Swapping residues in an antibody against a DUF4258 protein

The starting design is an antibody Fv that has no well-defined position on its target in the model. The target is a DUF4258 domain-containing protein from Microbacteriaceae, possibly just one domain of it. All structures and effects on binding here are predictions, plausible but unmeasured.

Target: MEIRPSARKHGISDADIRHAIRHPRVYREVERDGDPQILIIGPAHDGRFLEIVIVPADGPTRVIHADNLRPKWYDLI

Starting design: VH: DVKLVESGGGLVKLGGSLKLSCAASGFTLSSYLMSWVRQTPEKRLELVAVIFPVEGIIYYPDTVKGRFTISRDNAQNTLYLQMSSLKSEDTALYYCARARSGVSIVPAYWGQGTTLTVSS VL: DVVMTQTPLSLPVSLGDQASISCRSSQSLLSRRSNTPLHWYLQKPGQSPKLLIYKVSNRESGVPDRFSGSGSGTDFTLKISRVEAEDLGVYFCSQDRLVDQTFGGGTKLEIK

Co-folded model of the target and the binder:
Amino acid sequence: MEIRPSARKHGISDADIRHAIRHPRVYREVERDGDPQILIIGPAHDGRFLEIVIVPADGPTRVIHADNLRPKWYDLI
Amino acid sequence: DVKLVESGGGLVKLGGSLKLSCAASGFTLSSYLMSWVRQTPEKRLELVAVIFPVEGIIYYPDTVKGRFTISRDNAQNTLYLQMSSLKSEDTALYYCARARSGVSIVPAYWGQGTTLTVSS
Amino acid sequence: DVVMTQTPLSLPVSLGDQASISCRSSQSLLSRRSNTPLHWYLQKPGQSPKLLIYKVSNRESGVPDRFSGSGSGTDFTLKISRVEAEDLGVYFCSQDRLVDQTFGGGTKLEIK
């Protein structure tokens, strides 16, 4: 799994990104501009929930977004 | 054509072990969420294990955690379920399933299943 | 765990009847920002389950338009407008709100 520069722009470490991906609470299709993507919600090492987007949706290989979980996703957990 | 063929089922004594196999064809197994789902004698469907297309991500329900191990061999395009410490409630028809798409955990393609019977 | 409850357990019909099958979840599946993860399967005698409807109301490829799904929150319905012999079998609902997928207990659609 490749972590793209765009996934680092909110200061989430690669280690916390990989930890959250390995312990998914939510794994779900979302759509952006007609393109399906995968949303993962999982914990950082300290237990904070992260939102992580991986692409492509069919055979995902890249992390393109990682941030602290934003309120717009709270109803998924 | 997507095809899944389970094998390795049989009769096993309480506390025993057995490894199931699922040969996949028509798609690259590592690109999709793959699962084992079992159907009990009462015809109830139960998730047993999930392996995600992202390397190292695996989920087990509490009923089998620590006793069952899902794995795959990407070179042989084969999914496995190693079962140990078998209990009578593990008696079931075991299906291998592939998700509808890479974004979904919804099992859409199912094999014909292989039967495990756990006897006292 | 999200418990899925189906009613009725058995639904006897005549060919050509409308059939309606209910599925209720123990927790809301409603989400404002993503699709509701409620799906329907048909298992014909001697066969493995086959996906019919995904995300409440989307028919899988090859599923006739006489099948429709609806519902929100905790209450979901599968309707068959004109039952044909090929529709007979056991219908299951399932959810995957989190990573722990669970299934309903099934509804057997059978001839009177």
């Amino acid at each position: 799994m490749e972590i793209r520069p765009s996934a680092r722009k909110h200061g989430i470490s690669d280690a916390d990104i990989r930890h959250a991906i390995r312990h998914p609470r939510v794994y779900r299709e979302v759509e952006r501009d007609g393109d399906p993507q995968i949303l993962i919600i999982g914990p950082a090492h300290d237990g904070r929930f992260l939102e992580i987007v991986i692409v492509p949706a069919d055979g995902p290989t890249r992390v393109i977004h990682a941030d602290n979980l934003r309120p717009k996703w709270y109803d998924l957990i | 054509d997507v095809k899944l063929v389970e094998s390795g089922g049989g009769l096993v004594k309480l506390g025993g072990s057995l490894k199931l196999s699922c040969a996949a064809s028509g798609f690259t197994l590592s690109s999709y969420l793959m699962s084992w789902v079992r159907q009990t004698p009462e015809k109830r469907l139960e998730l047993v294990a999930v392996i995600f297309p992202v390397e190292g991500i695996i989920y087990y329900p509490d009923t089998v955690k620590g006793r069952f191990t899902i794995s795959r061999d990407n070179a042989q395009n084969t999914l496995y379920l190693q079962m140990s410490s078998l209990k009578s409630e593990d008696t079931a028809l075991y299906y291998c399933a592939r998700a509808r798409s890479g974004v979904s955990i919804v099992p859409a393609y199912w094999g014909q299943g292989t039967t495990l019977t756990v006897s006292s | 765990d999200v418990v899925m409850t189906q009613t009725p357990l058995s639904l006897p019909v005549s060919l050509g009847d409308q059939a309606s099958i209910s599925c209720r979840s123990s927790q809301s599946l409603l989400s404002r920002r993503s699709n509701t993860p409620l799906h329907w399967y048909l298992q014909k005698p001697g066969q493995s389950p086959k996906l019919l409807i995904y995300k409440v109301s989307n028919r899988e490829s090859g599923v006739p338009d006489r099948f429709s799904g609806s519902g929100s929150g905790t209450d979901f319905t599968l309707k068959i407008s004109r039952v044909e012999a090929e529709d007979l079998g056991v219908y299951f609902c399932s959810q995957d709100r989190l990573v722990d997928q669970t299934f309903g207990g099934g509804t057997k659609l059978e001839i009177k």

HC and LC denote the antibody's heavy and light chains, each numbered sequentially. Every candidate is made from the baseline, the best design so far, and compared with it.

1. HC Gly56→Asn adds a polar side chain in CDR-H2, where the glycine has no dependable contacts. Computed binding stays about level, and the baseline stands. The complex remains ill-defined, with no clear partner for the asparagine.

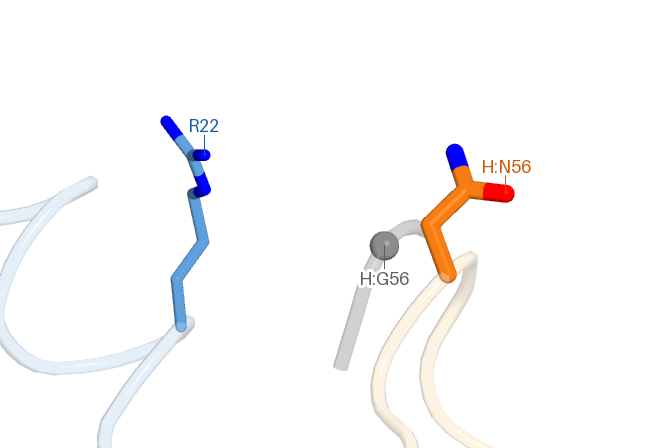
HC Gly56→Asn near target Arg22, with the old side chain in gray, the new one in orange and the target in blue. Here and below, any dashes link polar atoms that lie close in one sampled model; the text counts only contacts that most of the models share.

2. LC Pro37→Trp/Val99→Asp alters CDR-L1 and CDR-L3, neither of which has a settled footing. Computed binding goes down, so both swaps are dropped. No reliable pose emerges to show whether the bulk or the charge is responsible.

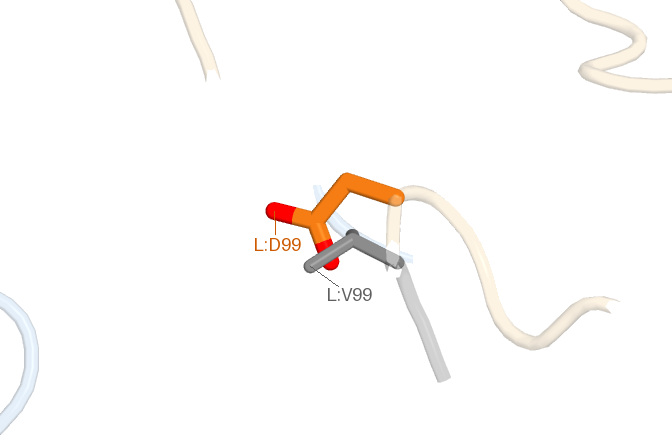
LC Val99→Asp, with the old binder laid onto the new pose and no target residue close enough to draw.

3. LC Asn35→Arg/Arg97→Pro changes two more residues without established contacts in the same loops. The result is a drop in computed binding, and the starting design stays. Proline restricts the backbone and cannot donate a hydrogen bond, but the pose is too uncertain to blame either swap.

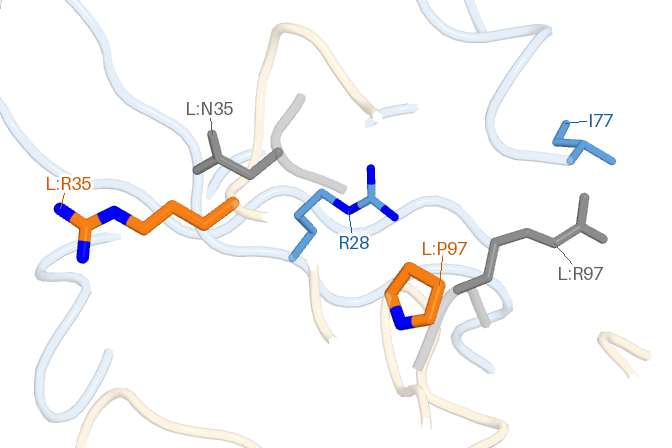
LC Asn35→Arg/Arg97→Pro with target Arg28 and Ile77.

4. LC Arg32→Thr/Arg97→Lys replaces two arginines that have no defined partners. Computed binding goes up, and this candidate becomes the baseline. The antibody now takes a definite position: LC Lys97 makes a backbone hydrogen bond with target Arg28, while LC Thr32 has no consistent contact. Shedding a positive charge may ease the approach to an arginine-rich surface, though the two swaps cannot be judged separately.

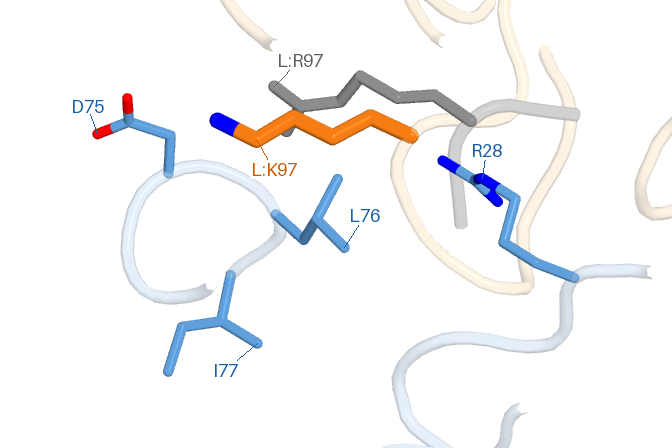
LC Arg97→Lys with target Arg28, Asp75, Leu76 and Ile77.

5. HC Val54→Asn/Ile57→Met changes two hydrophobic CDR-H2 residues. The valine nestles among target Met1, Tyr27, Ile40, Ile54 and Pro60, and the isoleucine rests on target Arg22 and Pro24. Computed binding falls, and the pair is discarded. The pose becomes uncertain, perhaps because asparagine suits this greasy patch poorly, although the more flexible methionine could also contribute.

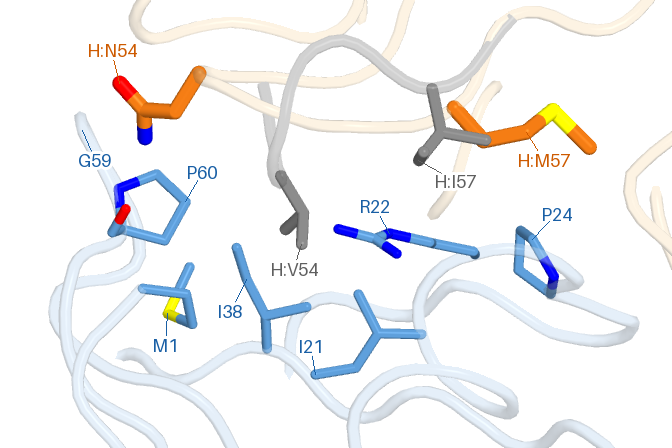
HC Val54→Asn/Ile57→Met laid onto the earlier pose, with target Met1, Ile21, Arg22, Pro24 and Pro60.

6. HC Glu55→Leu replaces a CDR-H2 residue that touches target Met1 and forms a salt bridge with target Arg18. Down goes computed binding, leaving the baseline as it is. The model no longer places the antibody reliably. Leucine cannot pair with arginine's charge, so the missing salt bridge is a likely cause.

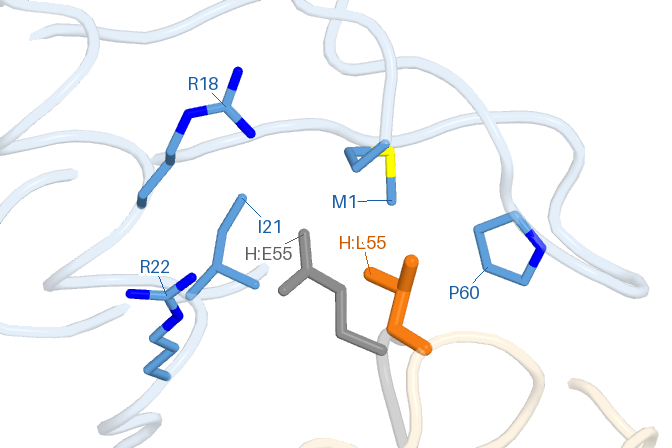
HC Glu55→Leu with target Met1, Arg18 and Arg22.

7. HC Ile57→Tyr puts an aromatic ring where isoleucine meets target Arg22 and Pro24. This lowers computed binding, and isoleucine stays. With no trustworthy pose the reason is tentative, but the spot may fit a compact, branched side chain better than a long one.

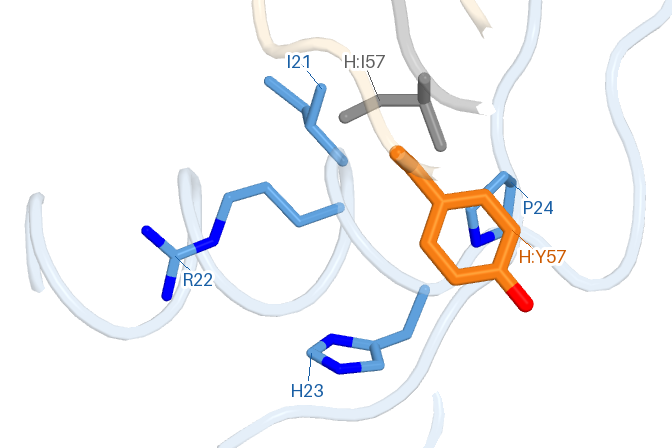
HC Ile57→Tyr with target Ile21, Arg22, His23 and Pro24.

8. HC Phe52→Val/Val54→Leu shrinks one CDR-H2 side chain and enlarges another. The phenylalanine lies against target Pro24 and Tyr27, while the valine occupies the hydrophobic patch by target Met1 and Pro60. Computed binding declines, and neither swap is kept. The docking loses definition even though both new residues are nonpolar, suggesting that shape matters here too.

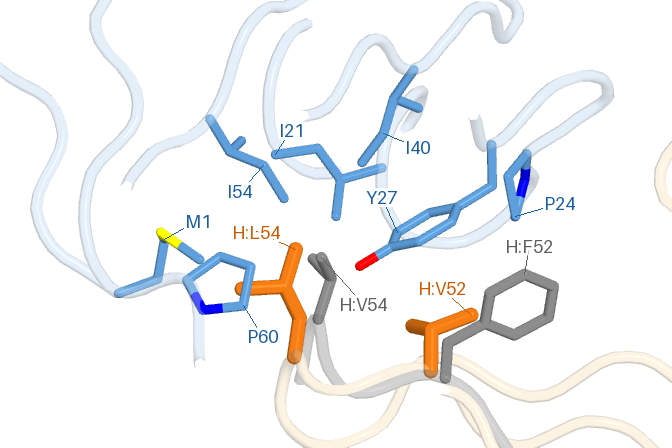
HC Phe52→Val/Val54→Leu with target Met1, Pro24, Tyr27, Ile40, Ile54 and Pro60.

9. LC Asp96→Trp/Lys97→Asp changes CDR-L3 neighbors that each make a backbone hydrogen bond with target Arg28. Computed binding goes down sharply, so the baseline holds. No stable placement remains. A bulky ring beside a reversed charge may distort the loop that presents those bonds, but the share of each swap is unknown.

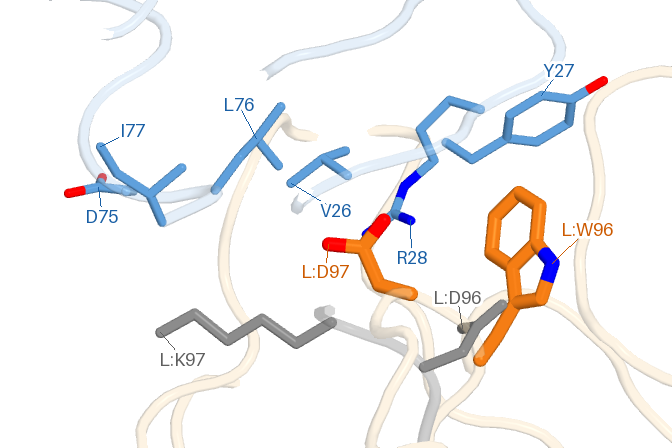
LC Asp96→Trp/Lys97→Asp laid onto the earlier pose, with target Arg28, Asp75, Leu76 and Ile77.

10. HC Phe52→Pro replaces the ring that contacts target Pro24 and Tyr27. The candidate shows lower computed binding and is set aside. Its pose is unresolved. Proline offers much less packing surface and may also bend CDR-H2 out of shape.

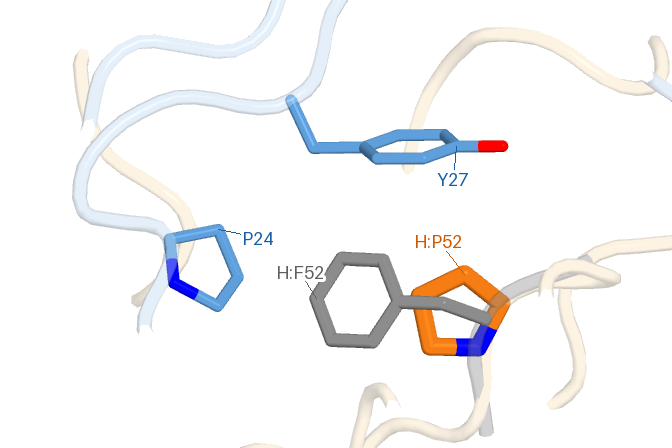
HC Phe52→Pro with target Pro24 and Tyr27.

11. LC Val99→Gln alters a CDR-L3 residue that sits against target Pro24, Arg25 and Val26 and pairs backbone to backbone with that arginine. Computed binding goes down, and valine is retained. The interface is no longer well determined. Valine's branched, nonpolar side chain probably suits both the packing and an extended backbone along the target's strand.

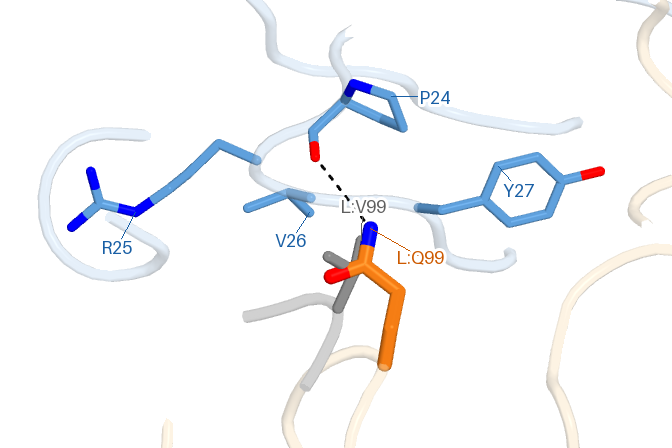
LC Val99→Gln with target Pro24, Arg25, Val26 and Tyr27.

12. LC Ser34→Leu enlarges a CDR-L1 residue that makes no lasting contact with the target. Computed binding rises steeply, giving a new baseline. The leucine tucks against target Arg28, Val30, Trp73 and Leu76, apparently covering a largely hydrophobic surface that serine could not fill. The heavy chain's contacts shift as well. HC Val103 now meets target Glu29, Ala57 and Asp58, while HC Ser31, Tyr32 and Leu33 lose contacts with target Gly59, Asp58 and Tyr27, respectively.

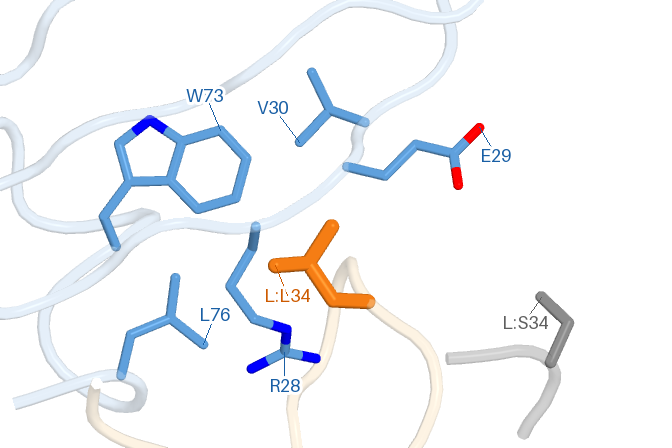
LC Ser34→Leu, with the old binder laid onto the new pose, beside target Arg28, Val30, Trp73 and Leu76.

13. HC Phe52→Leu/Val103→Leu combines swaps in CDR-H2 and CDR-H3. In this baseline the phenylalanine touches target Tyr27, and the valine touches target Glu29, Ala57 and Asp58. A large fall in computed binding rules the pair out. HC Leu52 still reaches target Tyr27, and HC Leu103 trades target Asp58 for Pro36 while keeping its other partners. These modest changes do not explain so large a loss, though a missing aromatic face or extra grease beside an acid could contribute.

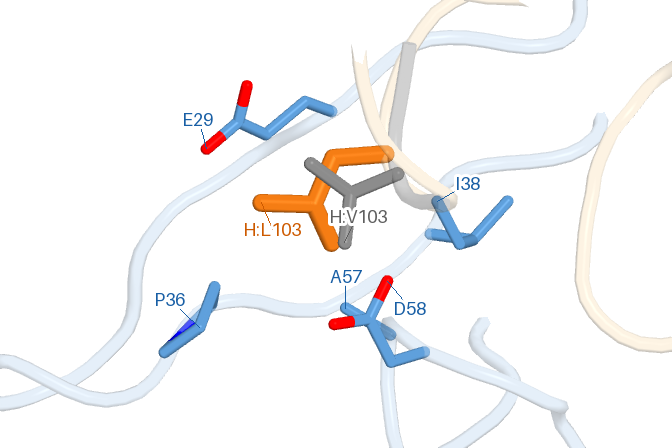
HC Val103→Leu with target Glu29, Pro36, Ala57 and Asp58.

14. LC Lys97→Leu removes the charge from a residue now resting on target Leu76. Computed binding drops steeply, and lysine stays. The leucine keeps that contact and HC Pro53 gains one with target Pro60, but HC Val103 loses all three of its partners. The swap may therefore shift the whole Fv. Lysine's charge could also suit the area near target Asp75, although no salt bridge appears.

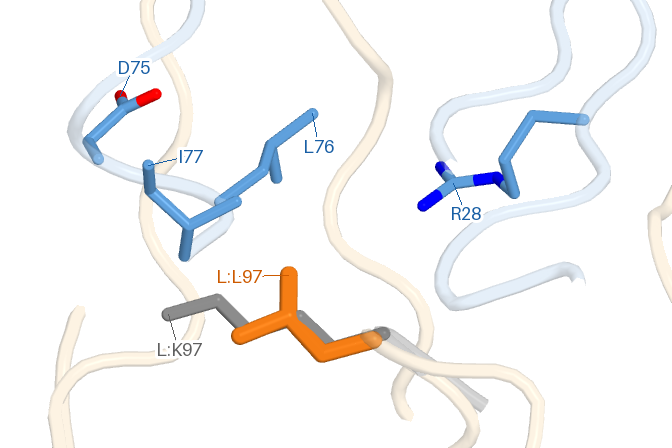
LC Lys97→Leu with target Arg28, Asp75, Leu76 and Ile77.

15. HC Val103→Thr exchanges a methyl for a hydroxyl on the residue facing target Glu29, Ala57 and Asp58. Computed binding goes up strongly, and the swap joins the baseline. Threonine keeps all three contacts and adds a hydrogen bond to target Glu29, while LC Lys97 picks up target Ile77. The gain probably comes from keeping valine's shape while giving the acid a polar partner.

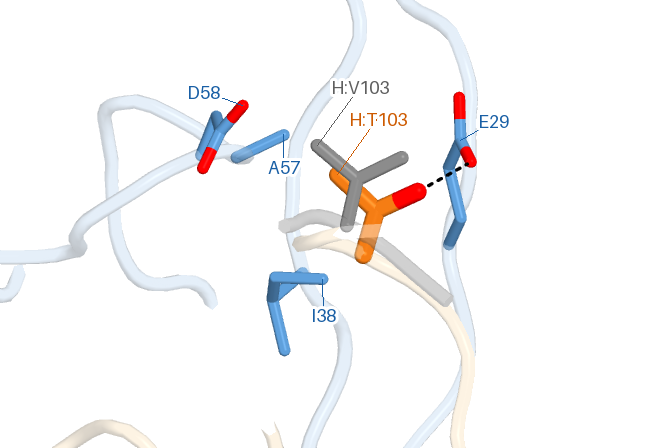
HC Val103→Thr with target Glu29, Ala57 and Asp58.

The best design overall carries HC Val103→Thr and LC Arg32→Thr/Ser34→Leu/Arg97→Lys. Its computed binding is far above that of the start, and its modelled interface is well defined.

Final design: VH: DVKLVESGGGLVKLGGSLKLSCAASGFTLSSYLMSWVRQTPEKRLELVAVIFPVEGIIYYPDTVKGRFTISRDNAQNTLYLQMSSLKSEDTALYYCARARSGTSIVPAYWGQGTTLTVSS VL: DVVMTQTPLSLPVSLGDQASISCRSSQSLLSTRLNTPLHWYLQKPGQSPKLLIYKVSNRESGVPDRFSGSGSGTDFTLKISRVEAEDLGVYFCSQDKLVDQTFGGGTKLEIK

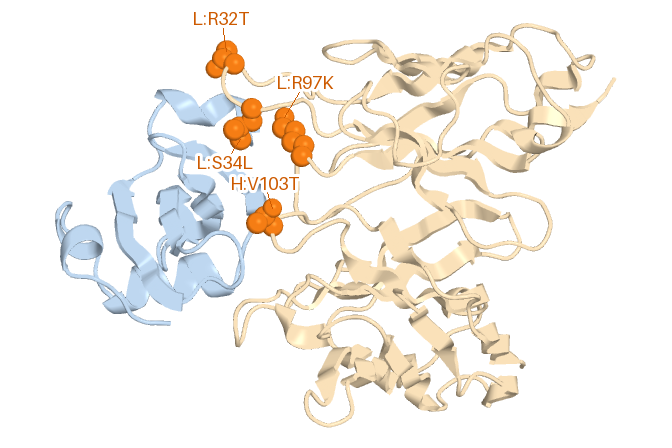
The final complex, with the target in pale blue, the binder in pale orange and side chains that differ from the start as orange spheres.

The predictions favor a binder that straddles the target's strand from Arg25 to Val30. On one side, they favor leucine at LC 34, against target Val30, Trp73 and Leu76, and lysine at LC 97, beside target Leu76 and Ile77. LC Thr32 adds hydrogen bonding to target Asp75 in the final model. Along the strand, a branched nonpolar residue at LC 99 pairs with the backbone of target Arg25, and a small hydroxyl-bearing one at HC 103 serves target Glu29.

On the other side, the predictions favor keeping CDR-H2 intact: aromatic HC Phe52 on target Pro24 and Tyr27, compact HC Val54 on target Met1 and Pro60, and HC Ile57 on target Ile21 and Pro24. Swaps to avoid include proline at HC 52, leucine for the charged residue at HC 55 or LC 97, tyrosine at HC 57 and glutamine at LC 99. Added hydrophobic bulk looks most useful where it meets an uncovered hydrophobic surface.